The target is a retroviral aspartyl protease from a Nitrospirota bacterium.

Target sequence: MSTFTTRIRVSYPARPSASREIELVVDTGATLTKLPSELLADLGITPTSKKQMVLADSSIITREAGHAWIAIDGTADLVPVSFGARGEPPLLGATALEILGFVVDPIDQKLVPRPLRDK

Starting nanobody binder (each chain is numbered sequentially): QVQLQESGGGLVQAGGSLRLSCAASGNTSSIAVLGWYRQAPGKEREFVAGIVLVITDYADSVKGRFTISRDNAKNTVYLQMNSLKPEDTAVYYCAAYLHRSVPIYWGQGTQVTVSS

Predicted complex (target, then binder):
Amino acid sequence: MSTFTTRIRVSYPARPSASREIELVVDTGATLTKLPSELLADLGITPTSKKQMVLADSSIITREAGHAWIAIDGTADLVPVSFGARGEPPLLGATALEILGFVVDPIDQKLVPRPLRDK
Amino acid sequence: QVQLQESGGGLVQAGGSLRLSCAASGNTSSIAVLGWYRQAPGKEREFVAGIVLVITDYADSVKGRFTISRDNAKNTVYLQMNSLKPEDTAVYYCAAYLHRSVPIYWGQGTQVTVSS
Repeated sequence: MSTFTTRIRVSYPARPSASREIELVVDTGATLTKLPSELLADLGITPTSKKQMVLADSSIITREAGHAWIAIDGTADLVPVSFGARGEPPLLGATALEILGFVVDPIDQKLVPRPLRDK
Repeated sequence: QVQLQESGGGLVQAGGSLRLSCAASGNTSSIAVLGWYRQAPGKEREFVAGIVLVITDYADSVKGRFTISRDNAKNTVYLQMNSLKPEDTAVYYCAAYLHRSVPIYWGQGTQVTVSS
């Protein structure tokens, strides 16, 4: 599996015009996009739920979750995100890629747009 | 493709109220976020208020005076403007952010003039 980073813009859902840019690793193995809790708090994004996550060692943790407006290149949408602890690397996860309509090109290490499926 | 049409602008004295409306047509099921922006002469267009689902936000300069609301059955967003001040004078634009789209769709604008 290739690892690469991309840049996204993140904003409070009701104010997409006021964004912060962040570079993060694309990780198709992560269900939710994980963003720094301090970044989310600075944007006014607060948790609306808690989610149980299964780690690689099969342990279970509870993580706060909410929603953010996320933009990449020519696409943007409302995306569920998890709140990352201080020092945790941010990750762009599978749910965001599906909502925004991207697939990973592992050869060129980039995101490639894909039309929505009608079935 | 979404079309936005604002109405309800006009001339009002300071301390007065106006209610702006923005009717959306076309592919309205694609609309994710609706909002109001304004542009005074010689200034950049600035955020006034936004709404997505039940989540709202307001510029600090209008908090407590302006209220955004949405009628999904009519595909219409409203801006109730109370306690108007001369500095609220601007062209007000309706804006739509669509699912899976970065470009903002704008209405043609409606003039609000607040006299002292």

All structures and binding outcomes here come from computation, not from experiments.

Q: In the starting binder's CDR3, Tyr97 rests against target Pro16 and Trp69, and Val102 against target Gly74 and Thr75. What follows from Y97L with V102S?

A: The variant is predicted to bind far more weakly, and no reliable bound structure emerges. Both mutations remove nonpolar surface, a plausible cost, but their effects cannot be separated. The starting design remains the current lead.

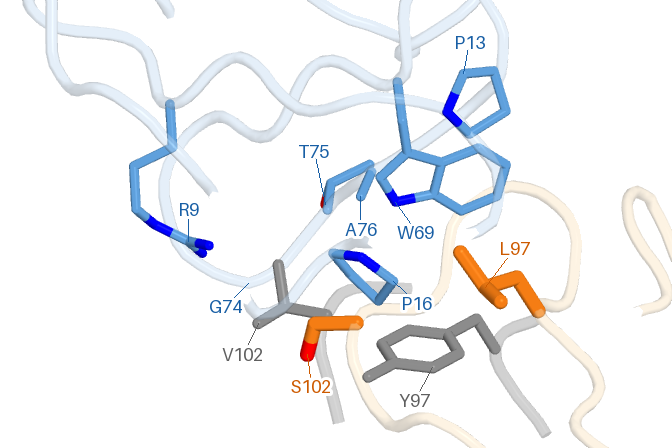
Y97L and V102S near target Pro16, Trp69, Gly74 and Thr75, with old side chains gray, new ones orange and target residues blue. Here and below, any dashes link polar atoms that lie close in one sampled model; a bond that most other predictions lack is treated as absent in the text.

Q: Binder Val52, in CDR2, touches target Pro13 and Ala14. Arg100, in CDR3, hydrogen-bonds through its backbone to target residues 75–77, while its side chain reaches target Ile99, Leu100, Arg114 and Leu116. How does V52N with R100Q fare?

A: It falls far behind in the prediction. Asn52 keeps only Pro13. Gln100 retains backbone bonds to target Ala76 and Asp77, bonds to the Ile99 backbone and touches Leu116, but loses the other contacts. A polar amide may be a poor partner for the nonpolar proline and alanine, though either mutation could be responsible.

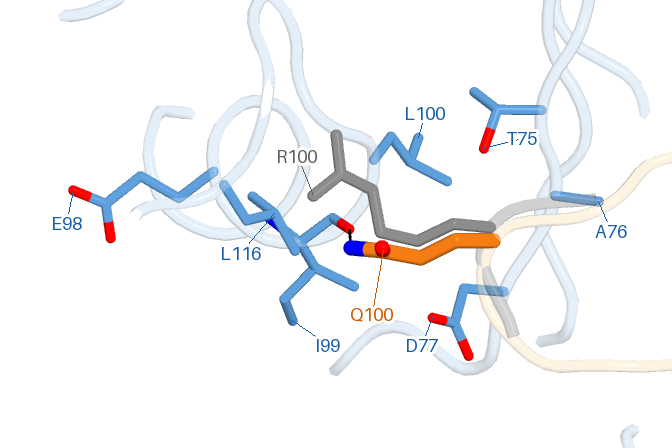
R100Q with target Thr75, Ala76, Asp77, Ile99, Leu100 and Leu116.

Q: Binder Ala32, in CDR1, sits against target Trp69, and His99, in CDR3, touches and hydrogen-bonds to target Asp77. What do A32F and H99K do?

A: The pair underperforms badly in silico, and its placement on the target is uncertain. Phenylalanine may crowd the tryptophan. Lysine complements aspartate in charge, but might not reproduce the geometry of histidine's bond.

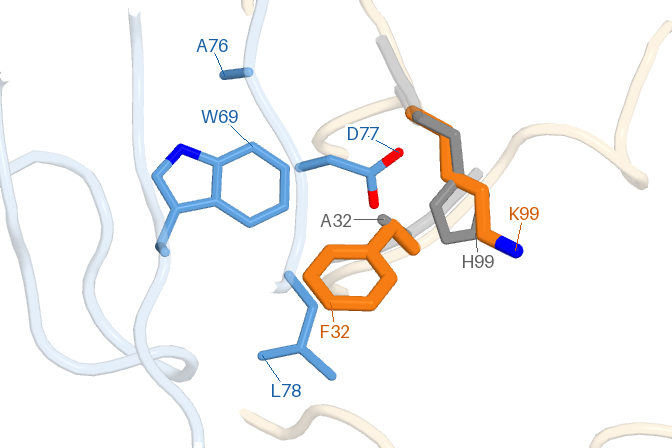
A32F and H99K near target Trp69 and Asp77.

Q: Binder Asp57, in CDR2, forms a salt bridge with target Arg15 and touches Tyr12 and Ala14. In CDR3, Tyr97 meets target Pro16 and Trp69, Leu98 grazes Trp69 and Ala76, and Ser101 shares a backbone hydrogen bond with Ala76. What about D57L, Y97F, L98V and S101T?

A: This variant is expected to be a much weaker binder, with no dependable docking arrangement. Leucine cannot form the salt bridge, which makes it a suspect, but three other mutations accompany it.

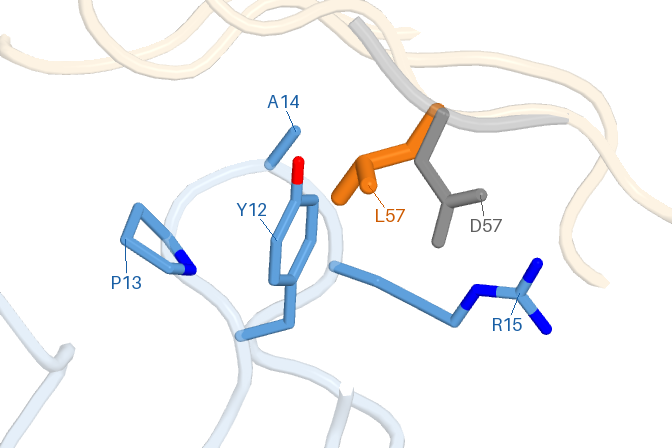
D57L, overlaid on the earlier design's pose, with target Tyr12, Ala14 and Arg15.

Q: In the binder's CDR2, Ile55 contacts target Tyr12, and Thr56 brushes Tyr12 and Ala14. Ser101 and Val102 lie along target residues 74–76. How do I55W, T56L, S101Y and V102Q perform together?

A: Predicted binding is far weaker, and the model cannot settle on a complex. All four side chains grow, so crowding is possible, but no single cause can be identified.

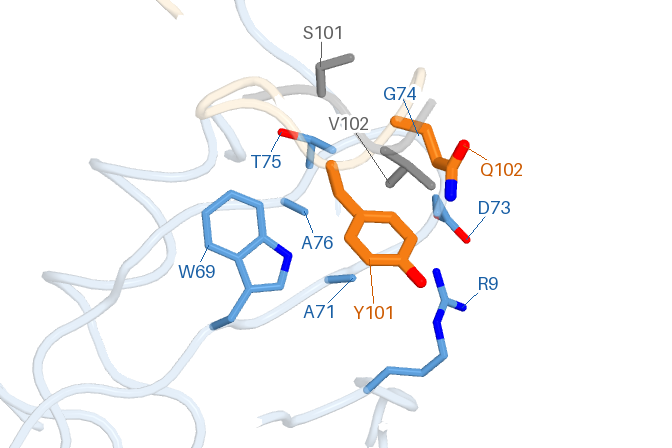
S101Y and V102Q, overlaid on the earlier design's pose, with target Gly74, Thr75 and Ala76.

Q: Binder Val33, in CDR1, nestles among target Ala14, Pro16 and Trp69. What does V33I, one added carbon, do alone?

A: It is predicted to bind more weakly. Ile33 keeps Pro16 and Trp69 but loses Ala14, and binder framework residue Tyr37 stops packing against target Ser17. The space seems sized for valine, so that a larger group shifts neighboring contacts.

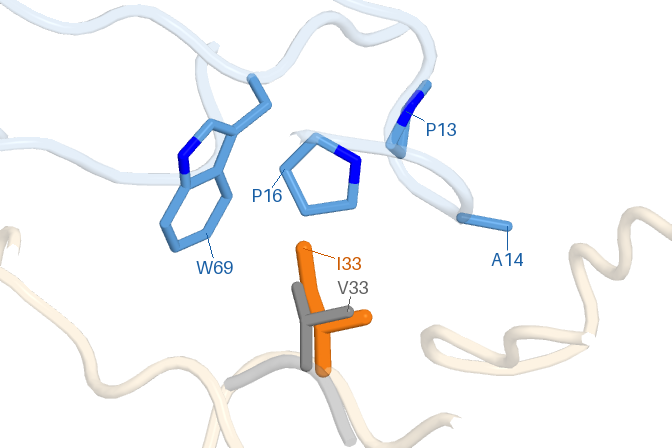
V33I among target Ala14, Pro16 and Trp69.

Q: In the binder's CDR2, Gly50 just reaches target Ala14, and the Tyr58 backbone bonds to target Arg15. Tyr97 meets target Pro16 and Trp69, and Ser101 pairs with Ala76. What comes of G50R, Y58Q, Y97W and S101D?

A: The combination comes out far behind in the prediction, without a trustworthy binding mode. Arginine may not fit where glycine sat, and aspartate adds negative charge near target Asp77, but neither explanation is tested separately.

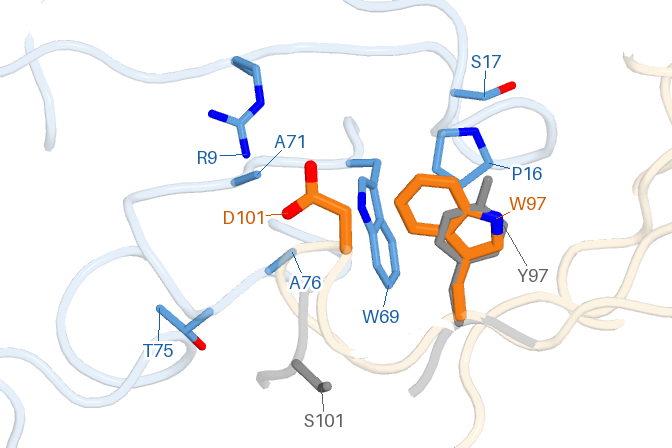
S101D and Y97W, overlaid on the earlier design's pose, with target Pro16, Trp69, Thr75 and Ala76.

Q: Binder Leu53, in CDR2, has no lasting contact with the target. What happens with L53G?

A: The variant outperforms the starting design in silico and becomes the current lead. Gly53 makes no lasting contact either, so contacts do not explain the gain. Glycine permits backbone angles that leucine disfavors, which may help the loop settle.

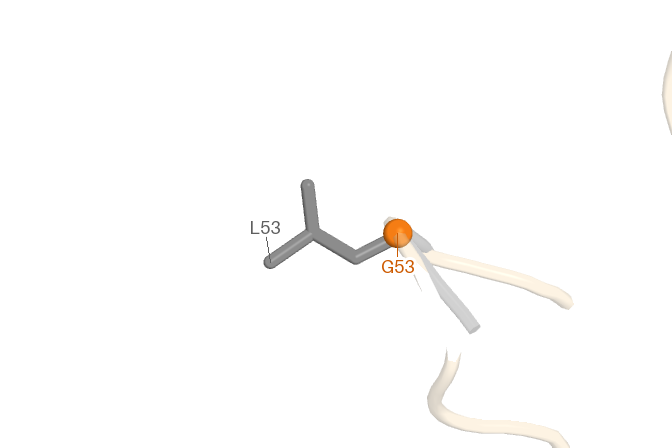
L53G, with no target residue close enough to draw.

Q: Binder Val33 touches target Ala14, Pro16 and Trp69, Ile55 touches Tyr12, Leu98 skims Trp69 and Ala76, and His99 bonds to Asp77. How do V33I, I55L, L98E and H99R compare with the current lead?

A: Together they are expected to make a weaker binder. Ile33 again loses Ala14, Leu55 trades Tyr12 for Pro13, and Glu98 stays peripheral. Arg99 touches Asp77 without hydrogen-bonding, so opposite charges do not guarantee a bond. V33I was already unfavorable alone and may account for part of the decline.

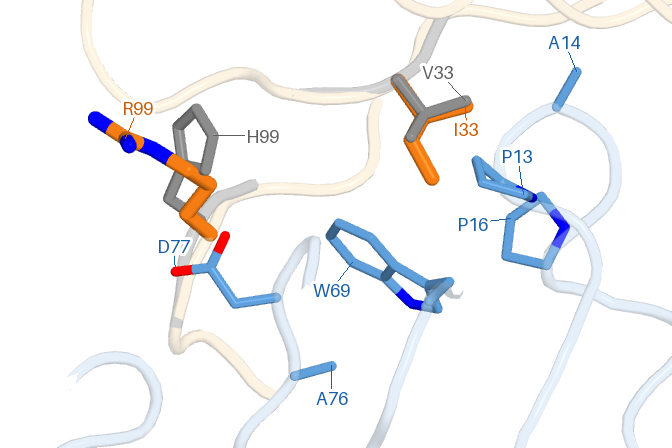
V33I and H99R near target Ala14, Pro16, Trp69 and Asp77.

Q: Binder Tyr97 lies against target Pro16 and Trp69, and His99 bonds to target Asp77. What is the effect of Y97L with H99N?

A: The pair underperforms the current lead by a wide margin in silico. Yet Leu97 touches the same partners, and Asn99 keeps the hydrogen bond, so the contacts leave the drop unexplained. The two original rings may fit more closely than their smaller replacements.

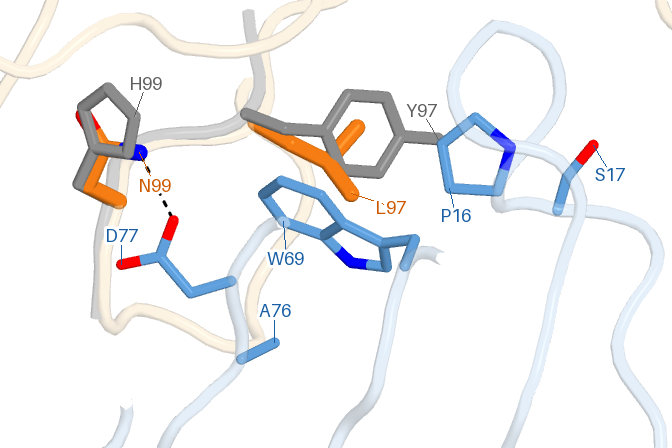
Y97L and H99N with target Pro16, Trp69 and Asp77.

Q: In the current lead, binder Arg100 makes backbone bonds to target Ala76 and Asp77, while its side chain bonds to the backbones of target Leu100 and Arg114 and touches Leu116. Binder Pro103, also in CDR3, has no stable target contact. What do R100G and P103R yield?

A: This variant is predicted to bind far more tightly and becomes the current lead. Gly100 gives up the side-chain contacts but keeps both backbone bonds, and Arg103 finds no steady partner. Binder Val102 gains a backbone-to-backbone bond with target Gly74. Adding glycine and removing proline may let CDR3 align better with the edge of the target strand, though neither mutation can be credited alone.

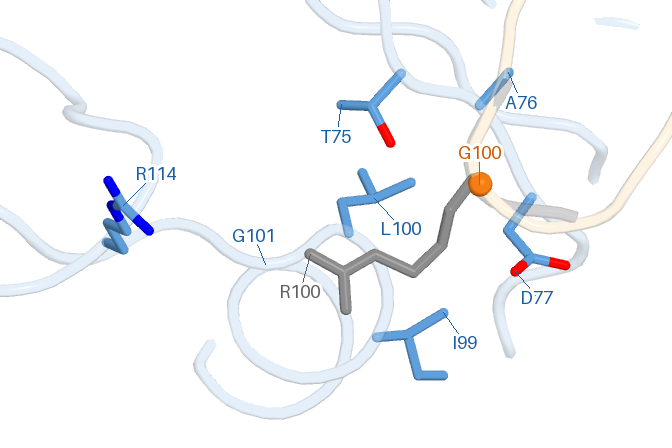
R100G with target Thr75, Ala76, Asp77, Leu100 and Arg114.

Q: Binder Asp57 touches target Tyr12 and forms its salt bridge with Arg15, Tyr97 meets Pro16 and Trp69, Gly100 bonds to Ala76 and Asp77, and Val102 lies along Gly74 and Thr75. How do D57S, Y97W, G100A and V102F fare?

A: They come out far behind in the prediction. Ser57 touches Tyr12 and Ala14 but loses the salt bridge, and Phe102 keeps Gly74 but loses Thr75. Trp97 and Ala100 preserve their predecessors' contacts. The missing charge pair is a likely contributor, consistent with the variant carrying D57L, although neither isolates it.

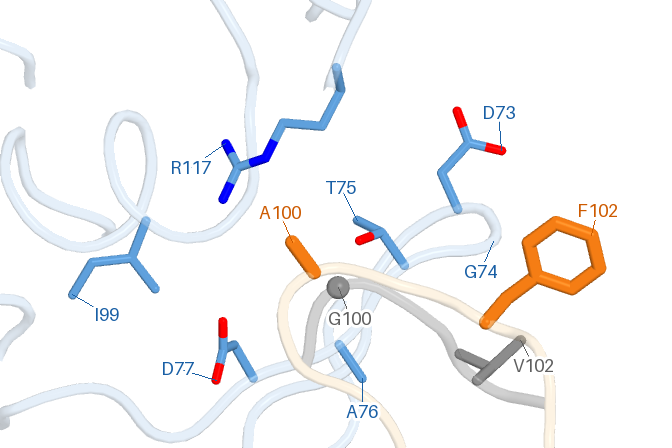
G100A and V102F along target Gly74, Thr75, Ala76 and Asp77.

Q: Binder Val52 touches target Pro13 and Ala14, and Ser101 shares a backbone bond with Ala76. Val54 in CDR2 and Ile104 in CDR3 have no regular target partners. What results from V52L, V54T, S101T and I104T?

A: The variant is expected to be a stronger binder and takes over as the current lead. Leu52 gives up Ala14 but keeps Pro13 and reaches target Trp69 and Leu78, while binder Ile55 gains Pro13. Thr101 loses the backbone bond and only skims target residues 74–76, and Thr54 and Thr104 make no steady contact. Leucine's longer reach across a nonpolar patch is a plausible benefit, but the gain belongs to the set.

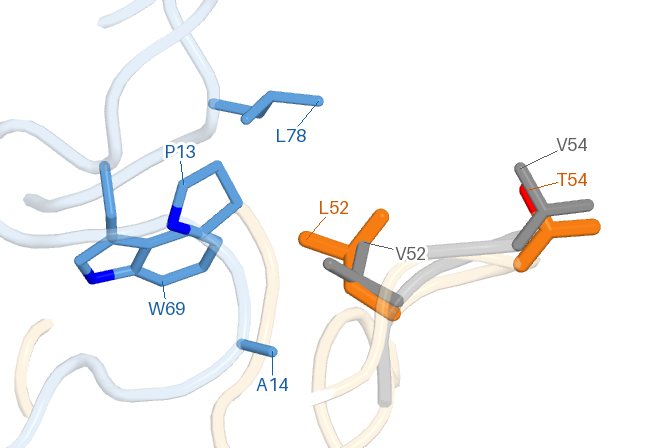
V52L and V54T near target Pro13, Ala14, Trp69 and Leu78.

Q: Binder Thr56 only lightly contacts target Tyr12 and Ala14. What does a negative charge there, T56D, do?

A: Predicted binding is about the same, and the current lead stays. Asp56 bonds to Tyr12 through its backbone, so the new bond does not use the added charge.

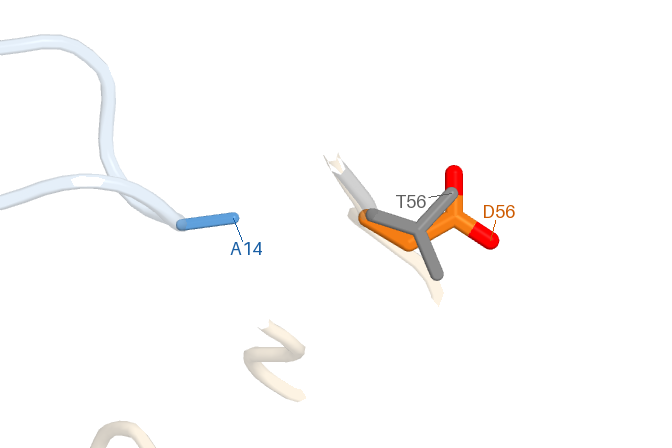
T56D beside target Ala14.

Q: What if the same lightly engaged Thr56 takes a long, nonpolar side chain, T56M?

A: The variant comes out level with the current lead in the prediction and is not kept. Met56 makes the same backbone bond to target Tyr12. Similar results from such different residues suggest that this side chain matters little.

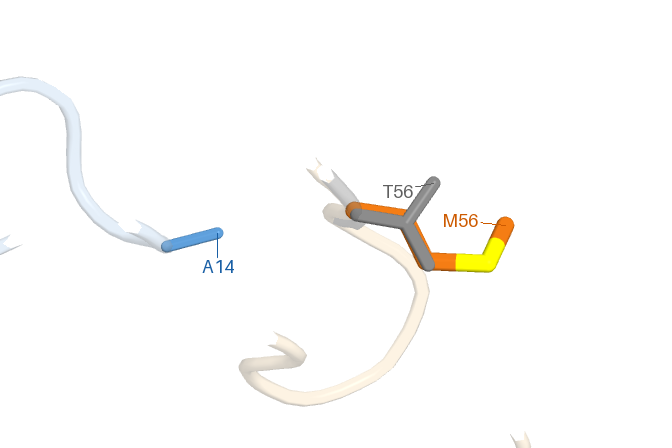
T56M beside target Ala14.

Q: Binder Tyr58 hydrogen-bonds through its backbone to target Arg15. How does Y58D perform?

A: It roughly ties the current lead in silico and is not adopted. Asp58 has no persistent target contact, so no salt bridge with Arg15 appears. The lost backbone bond seems to contribute little.

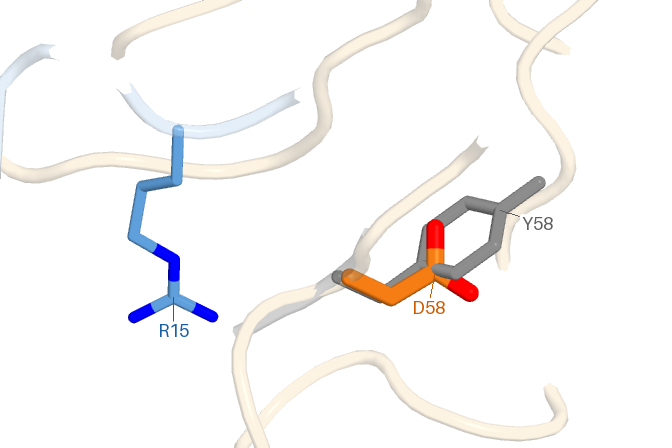
Y58D near target Arg15.

Q: Binder Leu34, in CDR1, makes no consistent contact with the target. What does L34F change?

A: Expected binding hardly moves, and the current lead stands. Phe34 does not engage the target either. This position usually faces a nanobody's core, which may accommodate either hydrophobic residue.

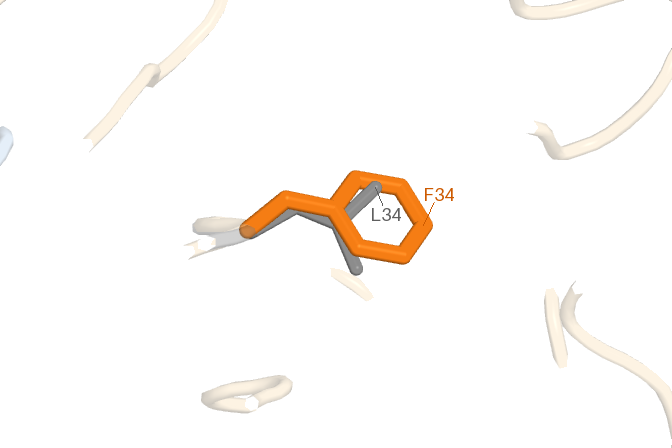
L34F, with no target residue near enough to show.

Q: Binder Tyr97 still rests on target Pro16 and Trp69. What does Y97R do alone?

A: It is predicted to bind more weakly and is not carried forward. Arg97 keeps Pro16 but loses Trp69, and binder Thr101 gains a backbone bond with target Ala76 without making up the difference. Tyrosine's flat ring probably fits the two target rings better than a flexible, charged chain does.

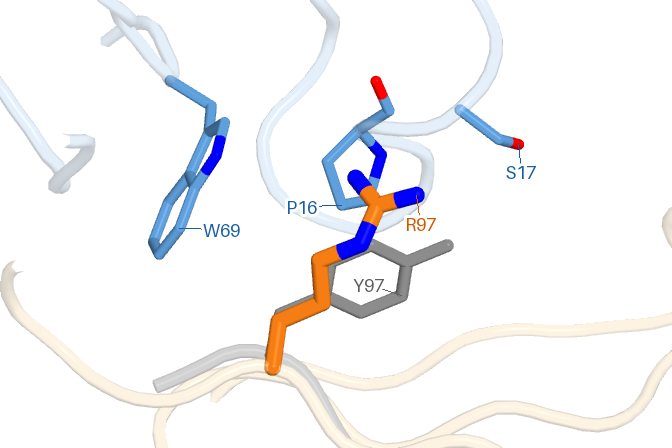
Y97R near target Pro16, Ser17 and Trp69.

The best design overall carries V52L, L53G, V54T, R100G, S101T, P103R and I104T. It is predicted to bind far more tightly than the starting nanobody, with a confidently modelled interface.

Its sequence: QVQLQESGGGLVQAGGSLRLSCAASGNTSSIAVLGWYRQAPGKEREFVAGILGTITDYADSVKGRFTISRDNAKNTVYLQMNSLKPEDTAVYYCAAYLHGTVRTYWGQGTQVTVSS

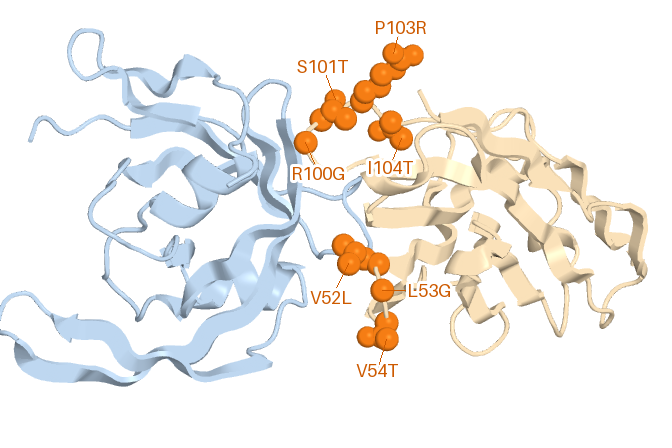
The whole final complex, with the target pale blue, the binder pale orange and side chains that differ from the start as orange spheres.

The predictions favor well-fitted, largely nonpolar cover for target Pro13, Pro16, Trp69 and Leu78, supplied by binder Ala32, Val33, Leu52 and Tyr97. Single mutations support valine over isoleucine at 33 and tyrosine over arginine at 97. Every variant that replaced Tyr97 fell behind, even those with other aromatics, though most carried additional mutations.

Along target residues 74–77, the models favor backbone hydrogen bonds from binder Gly100 and Val102, with His99 bonding to Asp77. At the target loop spanning residues 12–17, they favor keeping binder Asp57 paired with Arg15. Binder Ile55 covers Tyr12 and Pro13, and the framework residues Phe47 and Tyr37, neither of them varied, meet Arg15 and Ser17.

Glycine at binder position 53 is favored despite making no steady contact, while positions 34, 56 and 58 tolerate the substitutions tried. The predictions argue against enlarging position 33 or putting arginine at 97. Less certainly, because the mutations came in groups, they also discourage removing the charge at 57, replacing His99, placing a polar amide at 52 or adding a bulky ring at 32 or 102.